Student: One lysine in a target loop is surrounded by side chains from both antibody chains. The target is an HNH endonuclease from Paenibacillus: MDPSEDRCECCGRSGVETTIHHLTPKEYGGVKLPTALLCIPCHRHIHHLFTNKQLIDLELTTISALQLNPAMQSFIRWIRKTPPGTIPKSRKSRNVRRRR

The starting Fv is: VH: EVKLQESGGGLVQPGGSMKLSCVASGFTFSRADASWVRQSPEKGLEWVAEIEIKRKNYATHYAESVKGKFIISRDDSKSRLYLQMNSLRAEDTGIYYCVLLRQGQILEEYWGQGTSVTVSS VL: DIQLTQSPAFMAASPGEKVTITCSVSSSPKGGVMHWYQQKSETSPKPWIYGTSNLFSGVPVRFSGSGSGTSYSLTISSMEAEDAATYYCQQYYNNQYTFGGGTKLEIK

Computed backbone of the complex, before any changes:
Amino acid sequence: MDPSEDRCECCGRSGVETTIHHLTPKEYGGVKLPTALLCIPCHRHIHHLFTNKQLIDLELTTISALQLNPAMQSFIRWIRKTPPGTIPKSRKSRNVRRRR
Amino acid sequence: EVKLQESGGGLVQPGGSMKLSCVASGFTFSRADASWVRQSPEKGLEWVAEIEIKRKNYATHYAESVKGKFIISRDDSKSRLYLQMNSLRAEDTGIYYCVLLRQGQILEEYWGQGTSVTVSS
Amino acid sequence: DIQLTQSPAFMAASPGEKVTITCSVSSSPKGGVMHWYQQKSETSPKPWIYGTSNLFSGVPVRFSGSGSGTSYSLTISSMEAEDAATYYCQQYYNNQYTFGGGTKLEIK
Repeated sequence: MDPSEDRCECCGRSGVETTIHHLTPKEYGGVKLPTALLCIPCHRHIHHLFTNKQLIDLELTTISALQLNPAMQSFIRWIRKTPPGTIPKSRKSRNVRRRR
Repeated sequence: EVKLQESGGGLVQPGGSMKLSCVASGFTFSRADASWVRQSPEKGLEWVAEIEIKRKNYATHYAESVKGKFIISRDDSKSRLYLQMNSLRAEDTGIYYCVLLRQGQILEEYWGQGTSVTVSS
Repeated sequence: DIQLTQSPAFMAASPGEKVTITCSVSSSPKGGVMHWYQQKSETSPKPWIYGTSNLFSGVPVRFSGSGSGTSYSLTISSMEAEDAATYYCQQYYNNQYTFGGGTKLEIK
């Protein structure tokens, strides 16, 4: 099967560019463990919300666990209203990091 | 049929340099993370270096024992993996294997037959 | 850096015996897993078990893997002559792959 499908396994949007996310972080031994294809916004947001240690400690190591996480659910609802390929406005408009 | 073929090994004097090559066929090389692993009777299996796929920005990682001496690289258009080895020492002697790892719906890991490197005066 | 210690270094088993090979980790990150390789004379290592307990395609079901934290095992429920080989454990952590020293398993 050719993985030419451009569907994000997190938000479910089609026609998006996807990247490989290691569901168990590589630094915690996730090499050779399951991965997921995620759109760029979903992949970046996971790492915005959670450190690799938090992903392990909170057991956010499956797509189902990520989709059930309240902060991720909020982001998924928001990104599903966004056309494929759109970059989040806050970062684009000022080129300012959203560090807190 | 997947085939990995290493080449470039041989005898080299201490302090010398050598470049190993691995060519892949029957497999989409550009979708696999690539590594070199060496084996000797004294140290057994020892990972040497890894270079990741383009989606991961071709990130490289090295074993501490070879950091600063060896350079891993890849050419996806030629389905080739390389290892430039410099400042070679006797402890770098061994069989060097090309290893490809692709993680999709199915985990695929392939090893070549190895190429022998001997560092001896 | 982590160190993997395999035990025993050598063993022999009769056909039908249960075989257990262990791999100890000097320090363990939470959520760690172990991978295993089989190597026979004059051949390259073969991927055998990944993610602690998952068999690669073609690996006989008499093989199993288990463990967590600092202790992992490869088990053969009933030894067969073709299982004679050297087995290596391997772990990835913090951008480093580490192999165990190997366990040479012979048939009696």

Which lysine is it?

Tutor: Lys32, held by VH Glu109, VL Tyr37 and VL Gln90, among others. Numbering is sequential along each chain, and residues without VH or VL are the target's. Every structure and outcome here is a model's prediction, never an assay measurement.

Student: Would VL Y92R + N94V disrupt binding?

Tutor: Yes, predicted binding suffers. VL Tyr92 packs against Lys26 and Val31, and VL Asn94 bonds to Glu27, backbone to backbone. The candidate has no reliable placement; arginine near lysines may be unwelcome.

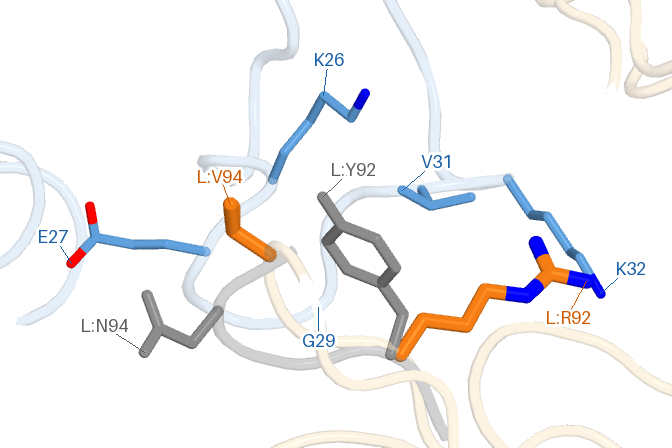
VL Y92R + N94V overlaid on the reference pose near Lys26 and Glu27, with old side chains gray, new ones orange and target residues blue. The close-ups each come from a single predicted structure, whose polar contacts are dashed; the text goes by what most predictions agree on, which may be fewer bonds.

Student: Does VL G31M + V33L + Y50D enhance binding?

Tutor: No, it is predicted to reduce it. VL Val33 rests on Leu33 and VL Tyr50 on Lys32 in the reference, but this candidate docks too uncertainly to assign blame.

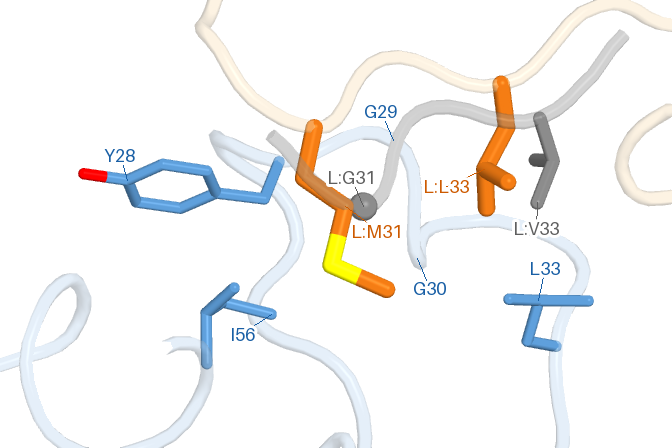
VL G31M + V33L near Gly29 and Leu33.

Student: Is VH I53V + R55I + L101E bad news?

Tutor: Yes, in the model. Glutamate might seem to suit Lys32, where VH Leu101 packs, but no dependable pose emerges. VH Arg55, which touches Thr19, is also replaced.

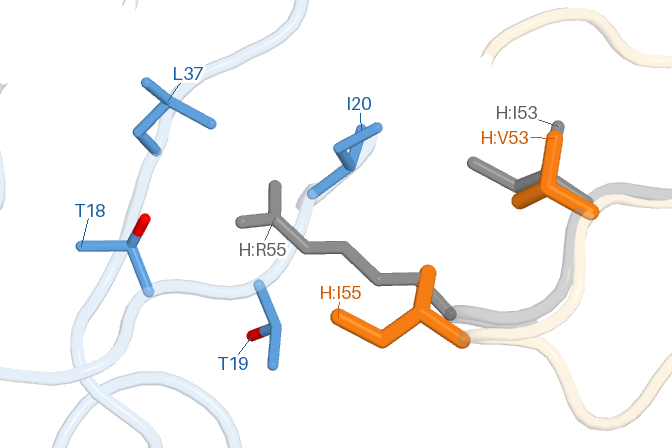
VH I53V + R55I overlaid on the reference pose near Thr19 and Ile20.

Student: Would VH K56N bind weaker or stronger?

Tutor: Roughly equally, by prediction. Asparagine removes a positive charge beside Lys26 and hardly reaches it, suggesting that the repulsion costs little.

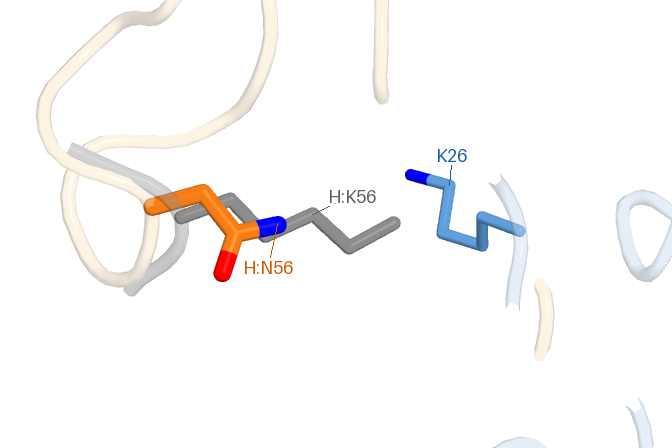
VH K56N near Lys26, with the old binder overlaid on the new pose.

Student: Would VH E50Q with VL Y50R + N94Q disrupt binding?

Tutor: Yes, it is expected to, and the pose becomes uncertain. Removing an acid near Lys26 and adding arginine near Lys32 plausibly makes the binder too positive there.

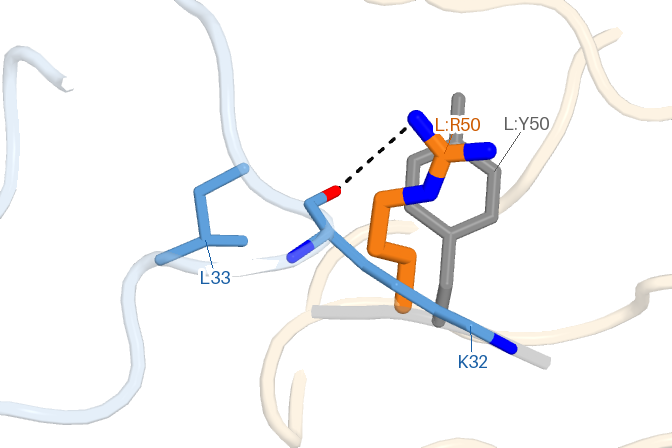
VL Y50R near Lys32 and Leu33.

Student: Does VH L101R with VL Y50R + Y92T enhance binding?

Tutor: No, computed binding falls, without a trustworthy pose. Two residues that pack on Lys32 become arginines, which could repel it. The threonine's effect cannot be separated.

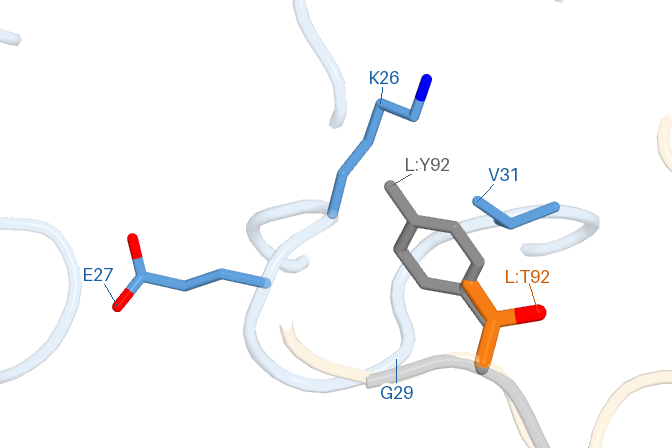
VL Y92T overlaid on the reference pose near Lys26 and Val31.

Student: Is VH G104E with VL G51W bad news?

Tutor: Yes, the model says so, and finds no convincing placement. These glycines graze Thr35 and Leu33 respectively, so larger residues may lack room.

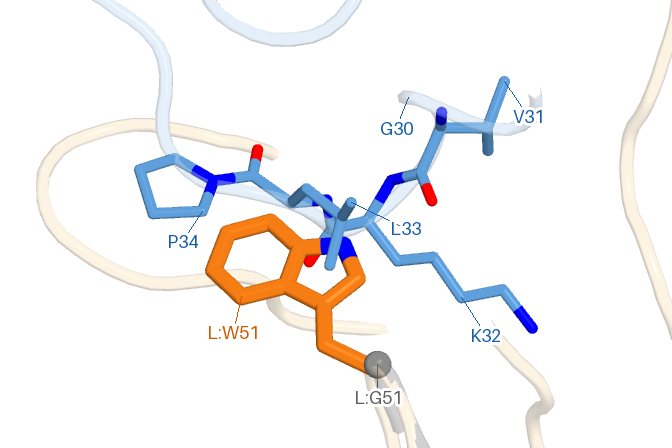
VL G51W overlaid on the reference pose near Leu33.

Student: Would VL Y92T alone bind weaker or stronger?

Tutor: Stronger, the model predicts, so it becomes the reference. Threonine keeps Val31 but releases Lys26, and VH Lys56 no longer sits near Lys26 either. Removing that repulsion did little earlier, so the contacts leave the gain unexplained.

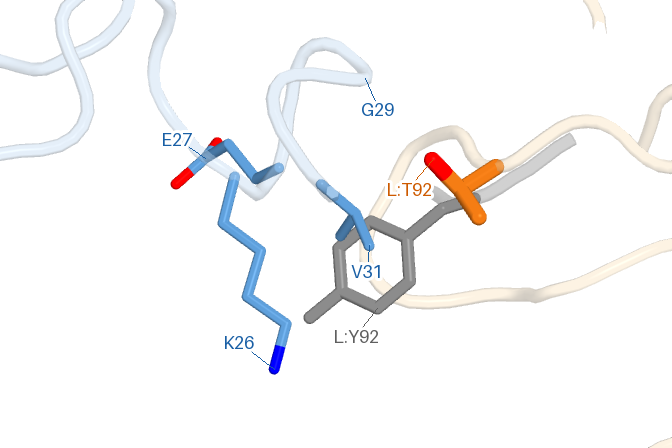
VL Y92T near Lys26 and Val31.

Student: Would VH R55K with VL Y93Q disrupt binding?

Tutor: No, predicted binding improves, and both carry forward. The pose shifts. Where arginine only brushed Thr19 and Ile20, VH Lys55 hydrogen-bonds to Thr18 and packs on Ile20 and Leu37. VL Gln93 trades packing on Tyr28 for a bond to Glu27's backbone, and VH Gly104 pairs with Thr35's backbone. Neither change can take sole credit.

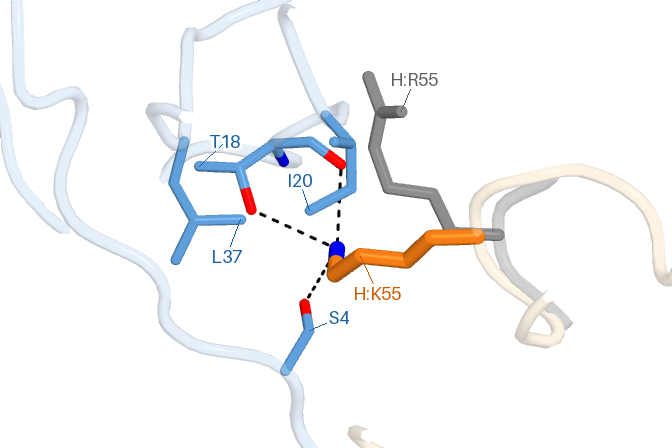
VH R55K near Thr18, Ile20 and Leu37, with the old binder overlaid on the new pose.

Student: Does VH R31H + L101F with VL T92Y enhance binding?

Tutor: No, it looks about unaltered in the model. VH His31 swaps a salt bridge with Glu5 for a hydrogen bond to Asp2, while both new rings keep their predecessors' partners, including Lys32. The reference stays.

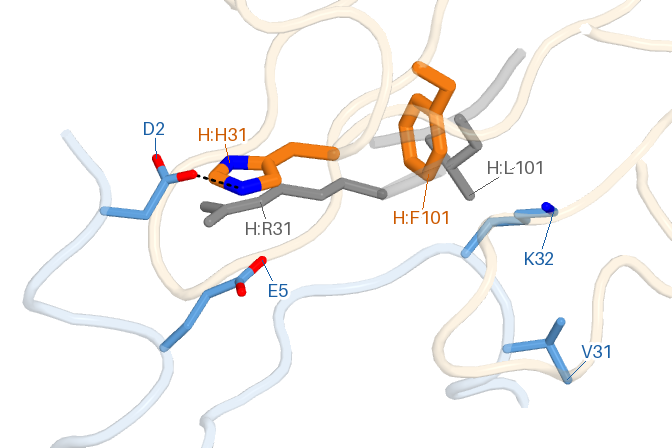
VH R31H + L101F near Asp2, Glu5 and Lys32.

Student: Is VH S30P + L107F with VL N95R bad news?

Tutor: Yes, by prediction. VL Asn95's hydrogen bond to Lys26 gives way to like charges side by side, a plausible cost. VH Phe107 leaves Pro34 for Lys32, and VL Lys30 loses Glu27. The proline makes no steady contact.

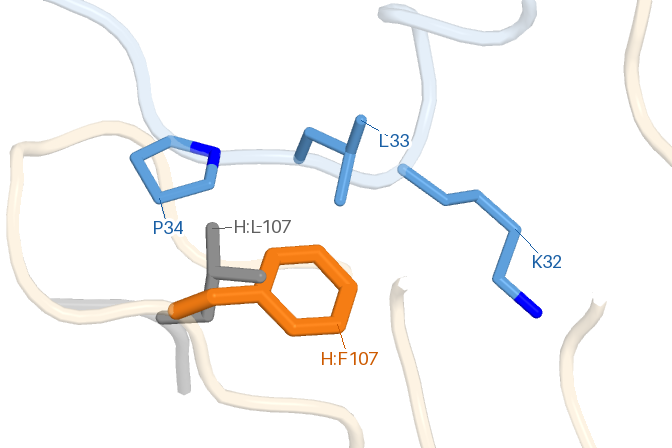
VH L107F near Lys32, Leu33 and Pro34.

Student: Would VH K55Y bind weaker or stronger?

Tutor: Far weaker, the model predicts. Tyrosine abandons Thr18, Ile20 and Leu37 for Thr19 and His43, and the pose shifts. Lysine's slim chain and small polar tip apparently fit this strand surface better than a ring.

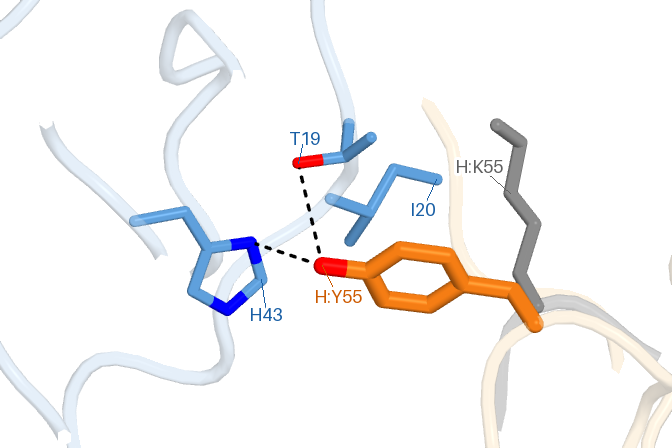
VH K55Y near Thr19, Ile20 and His43, with the old binder overlaid on the new pose.

Student: Would VL G51Y + Q90S + Q93E disrupt binding?

Tutor: Yes, computed binding drops. VL Tyr51 gains Thr24, Tyr28 and Leu33, but VL Ser90 loses the hydrogen bond to Lys32, and VL Glu93 loses the one to Glu27. Serine is probably too short, and glutamate cannot donate that bond.

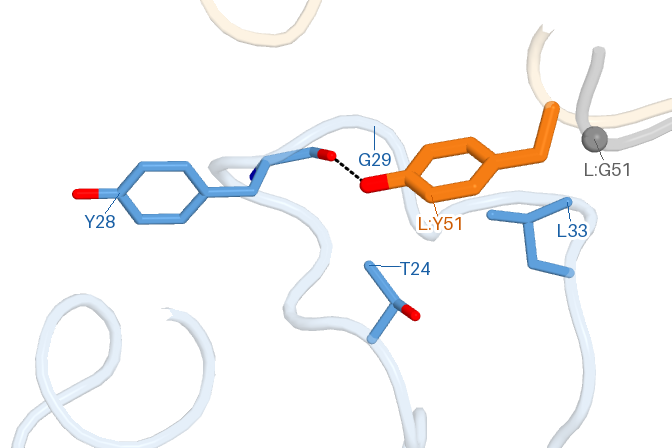
VL G51Y near Thr24, Tyr28 and Leu33.

Student: Does VH I53K + L101F with VL T92Y enhance binding?

Tutor: Yes, in the prediction, and this becomes the reference. Both rings pack on Lys32, VH Glu50 gains a salt bridge to it, and VH Gln103 bonds to Val31's backbone. VH Lys53 largely releases Ile20. The same rings gave no gain alongside VH R31H, so context seems to matter.

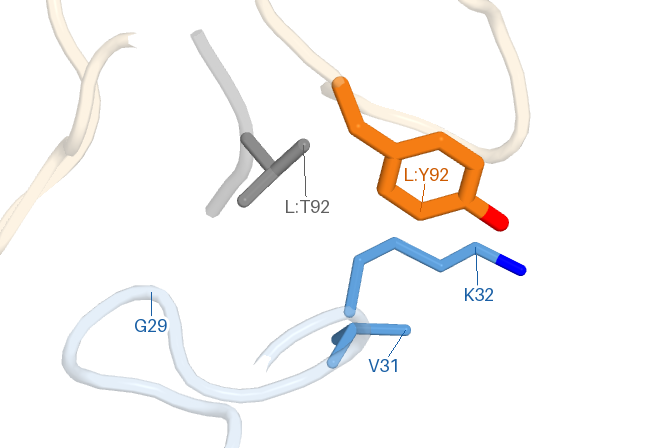
VL T92Y near Val31 and Lys32.

Student: Is VH R31L bad news?

Tutor: Neither good nor bad, as modelled. Leucine still packs on Glu5 but loses the salt bridge and the contacts with Asp2 and Pro3. These seem dispensable, perhaps because water competes for them.

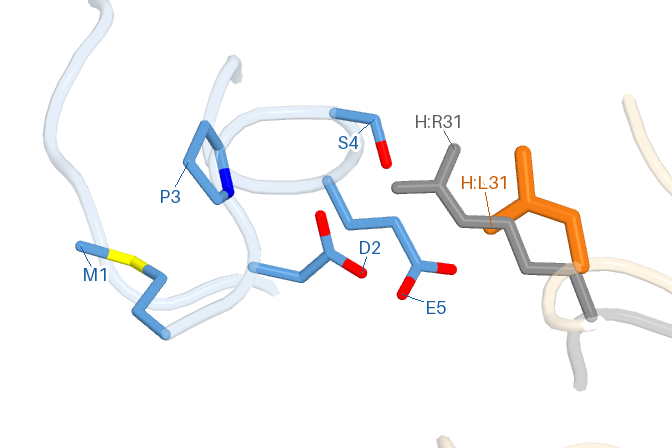
VH R31L near Asp2, Pro3 and Glu5.

Student: Would VL K30P bind weaker or stronger?

Tutor: About equally, the model expects. Proline gives up a salt bridge with Glu27 and packing on Tyr28, so these too appear to add little.

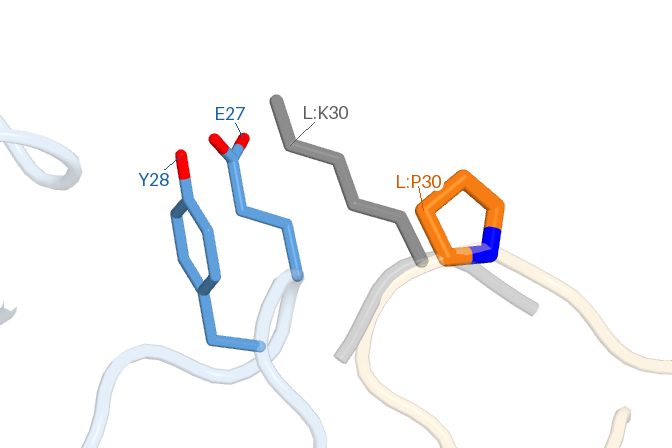
VL K30P near Glu27 and Tyr28.

Student: Would VH T28L + Q103G + L107I disrupt binding?

Tutor: Yes, predicted binding declines. Glycine loses VH Gln103's bonds to the Val31 and Leu33 backbones and its packing on Lys32 and Thr35. That is the likeliest cause, since VH Ile107 keeps Leu33 and Pro34, and VH Thr28 scarcely touched the target.

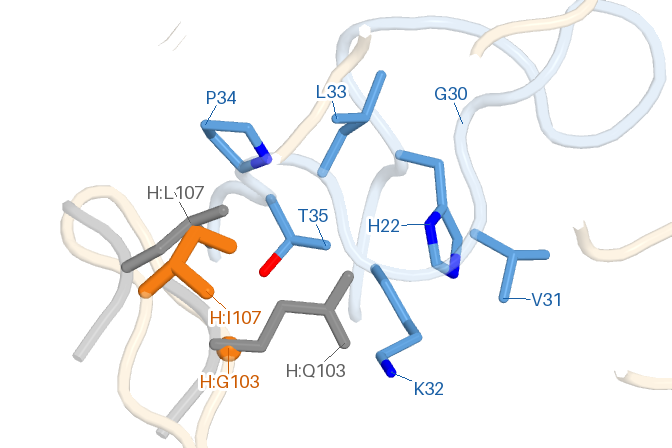
VH Q103G + L107I along Val31 to Thr35.

Student: Does VL V33F enhance binding?

Tutor: No, modelled binding is about the same. The ring keeps Leu33 and adds Thr24 and Gly29, but VL Gly31 loses its backbone bond to Gly29, possibly cancelling the benefit.

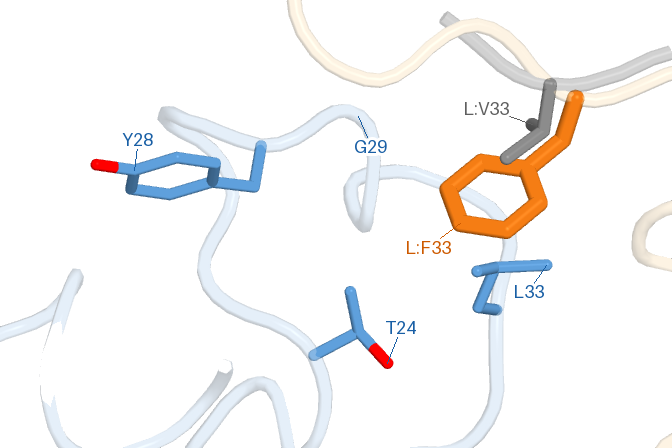
VL V33F near Thr24, Gly29 and Leu33.

Student: Which design is best overall?

Tutor: The one carrying VH I53K + R55K + L101F and VL Y93Q, with VL Tyr92 restored. It is predicted to bind far better than the start, with a confidently modelled interface: VH: EVKLQESGGGLVQPGGSMKLSCVASGFTFSRADASWVRQSPEKGLEWVAEIEKKKKNYATHYAESVKGKFIISRDDSKSRLYLQMNSLRAEDTGIYYCVLFRQGQILEEYWGQGTSVTVSS VL: DIQLTQSPAFMAASPGEKVTITCSVSSSPKGGVMHWYQQKSETSPKPWIYGTSNLFSGVPVRFSGSGSGTSYSLTISSMEAEDAATYYCQQYQNNQYTFGGGTKLEIK

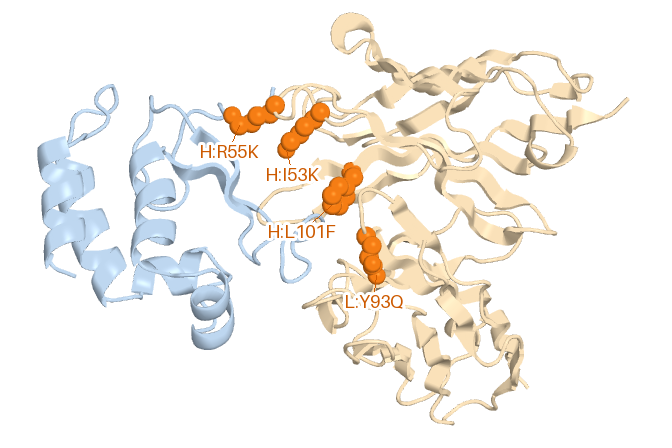
The final complex, with the target pale blue, the binder pale orange and side chains differing from the start as orange spheres.

Student: What does this target want from a binder?

Tutor: The predictions favor enclosing Lys32 with acids, VH Asp33 and Glu50, and rings, VH Phe101 and VL Tyr92 and Tyr97. They favor glutamine at VH 103 to bond with the neighboring backbone, VH Gly104 against Thr35, and an aliphatic residue at VH 107 over Leu33 and Pro34. Lysine at VH 55 suits Thr18, Ile20 and Leu37, while VH 31 and VL 30 and 33 tolerate change.

The clearest thing to avoid is tyrosine at VH 55. Judging from combined changes, the predictions also disfavor new arginines near Lys26 or Lys32, bulk at VL 51, and removing the VH Gln103 side chain.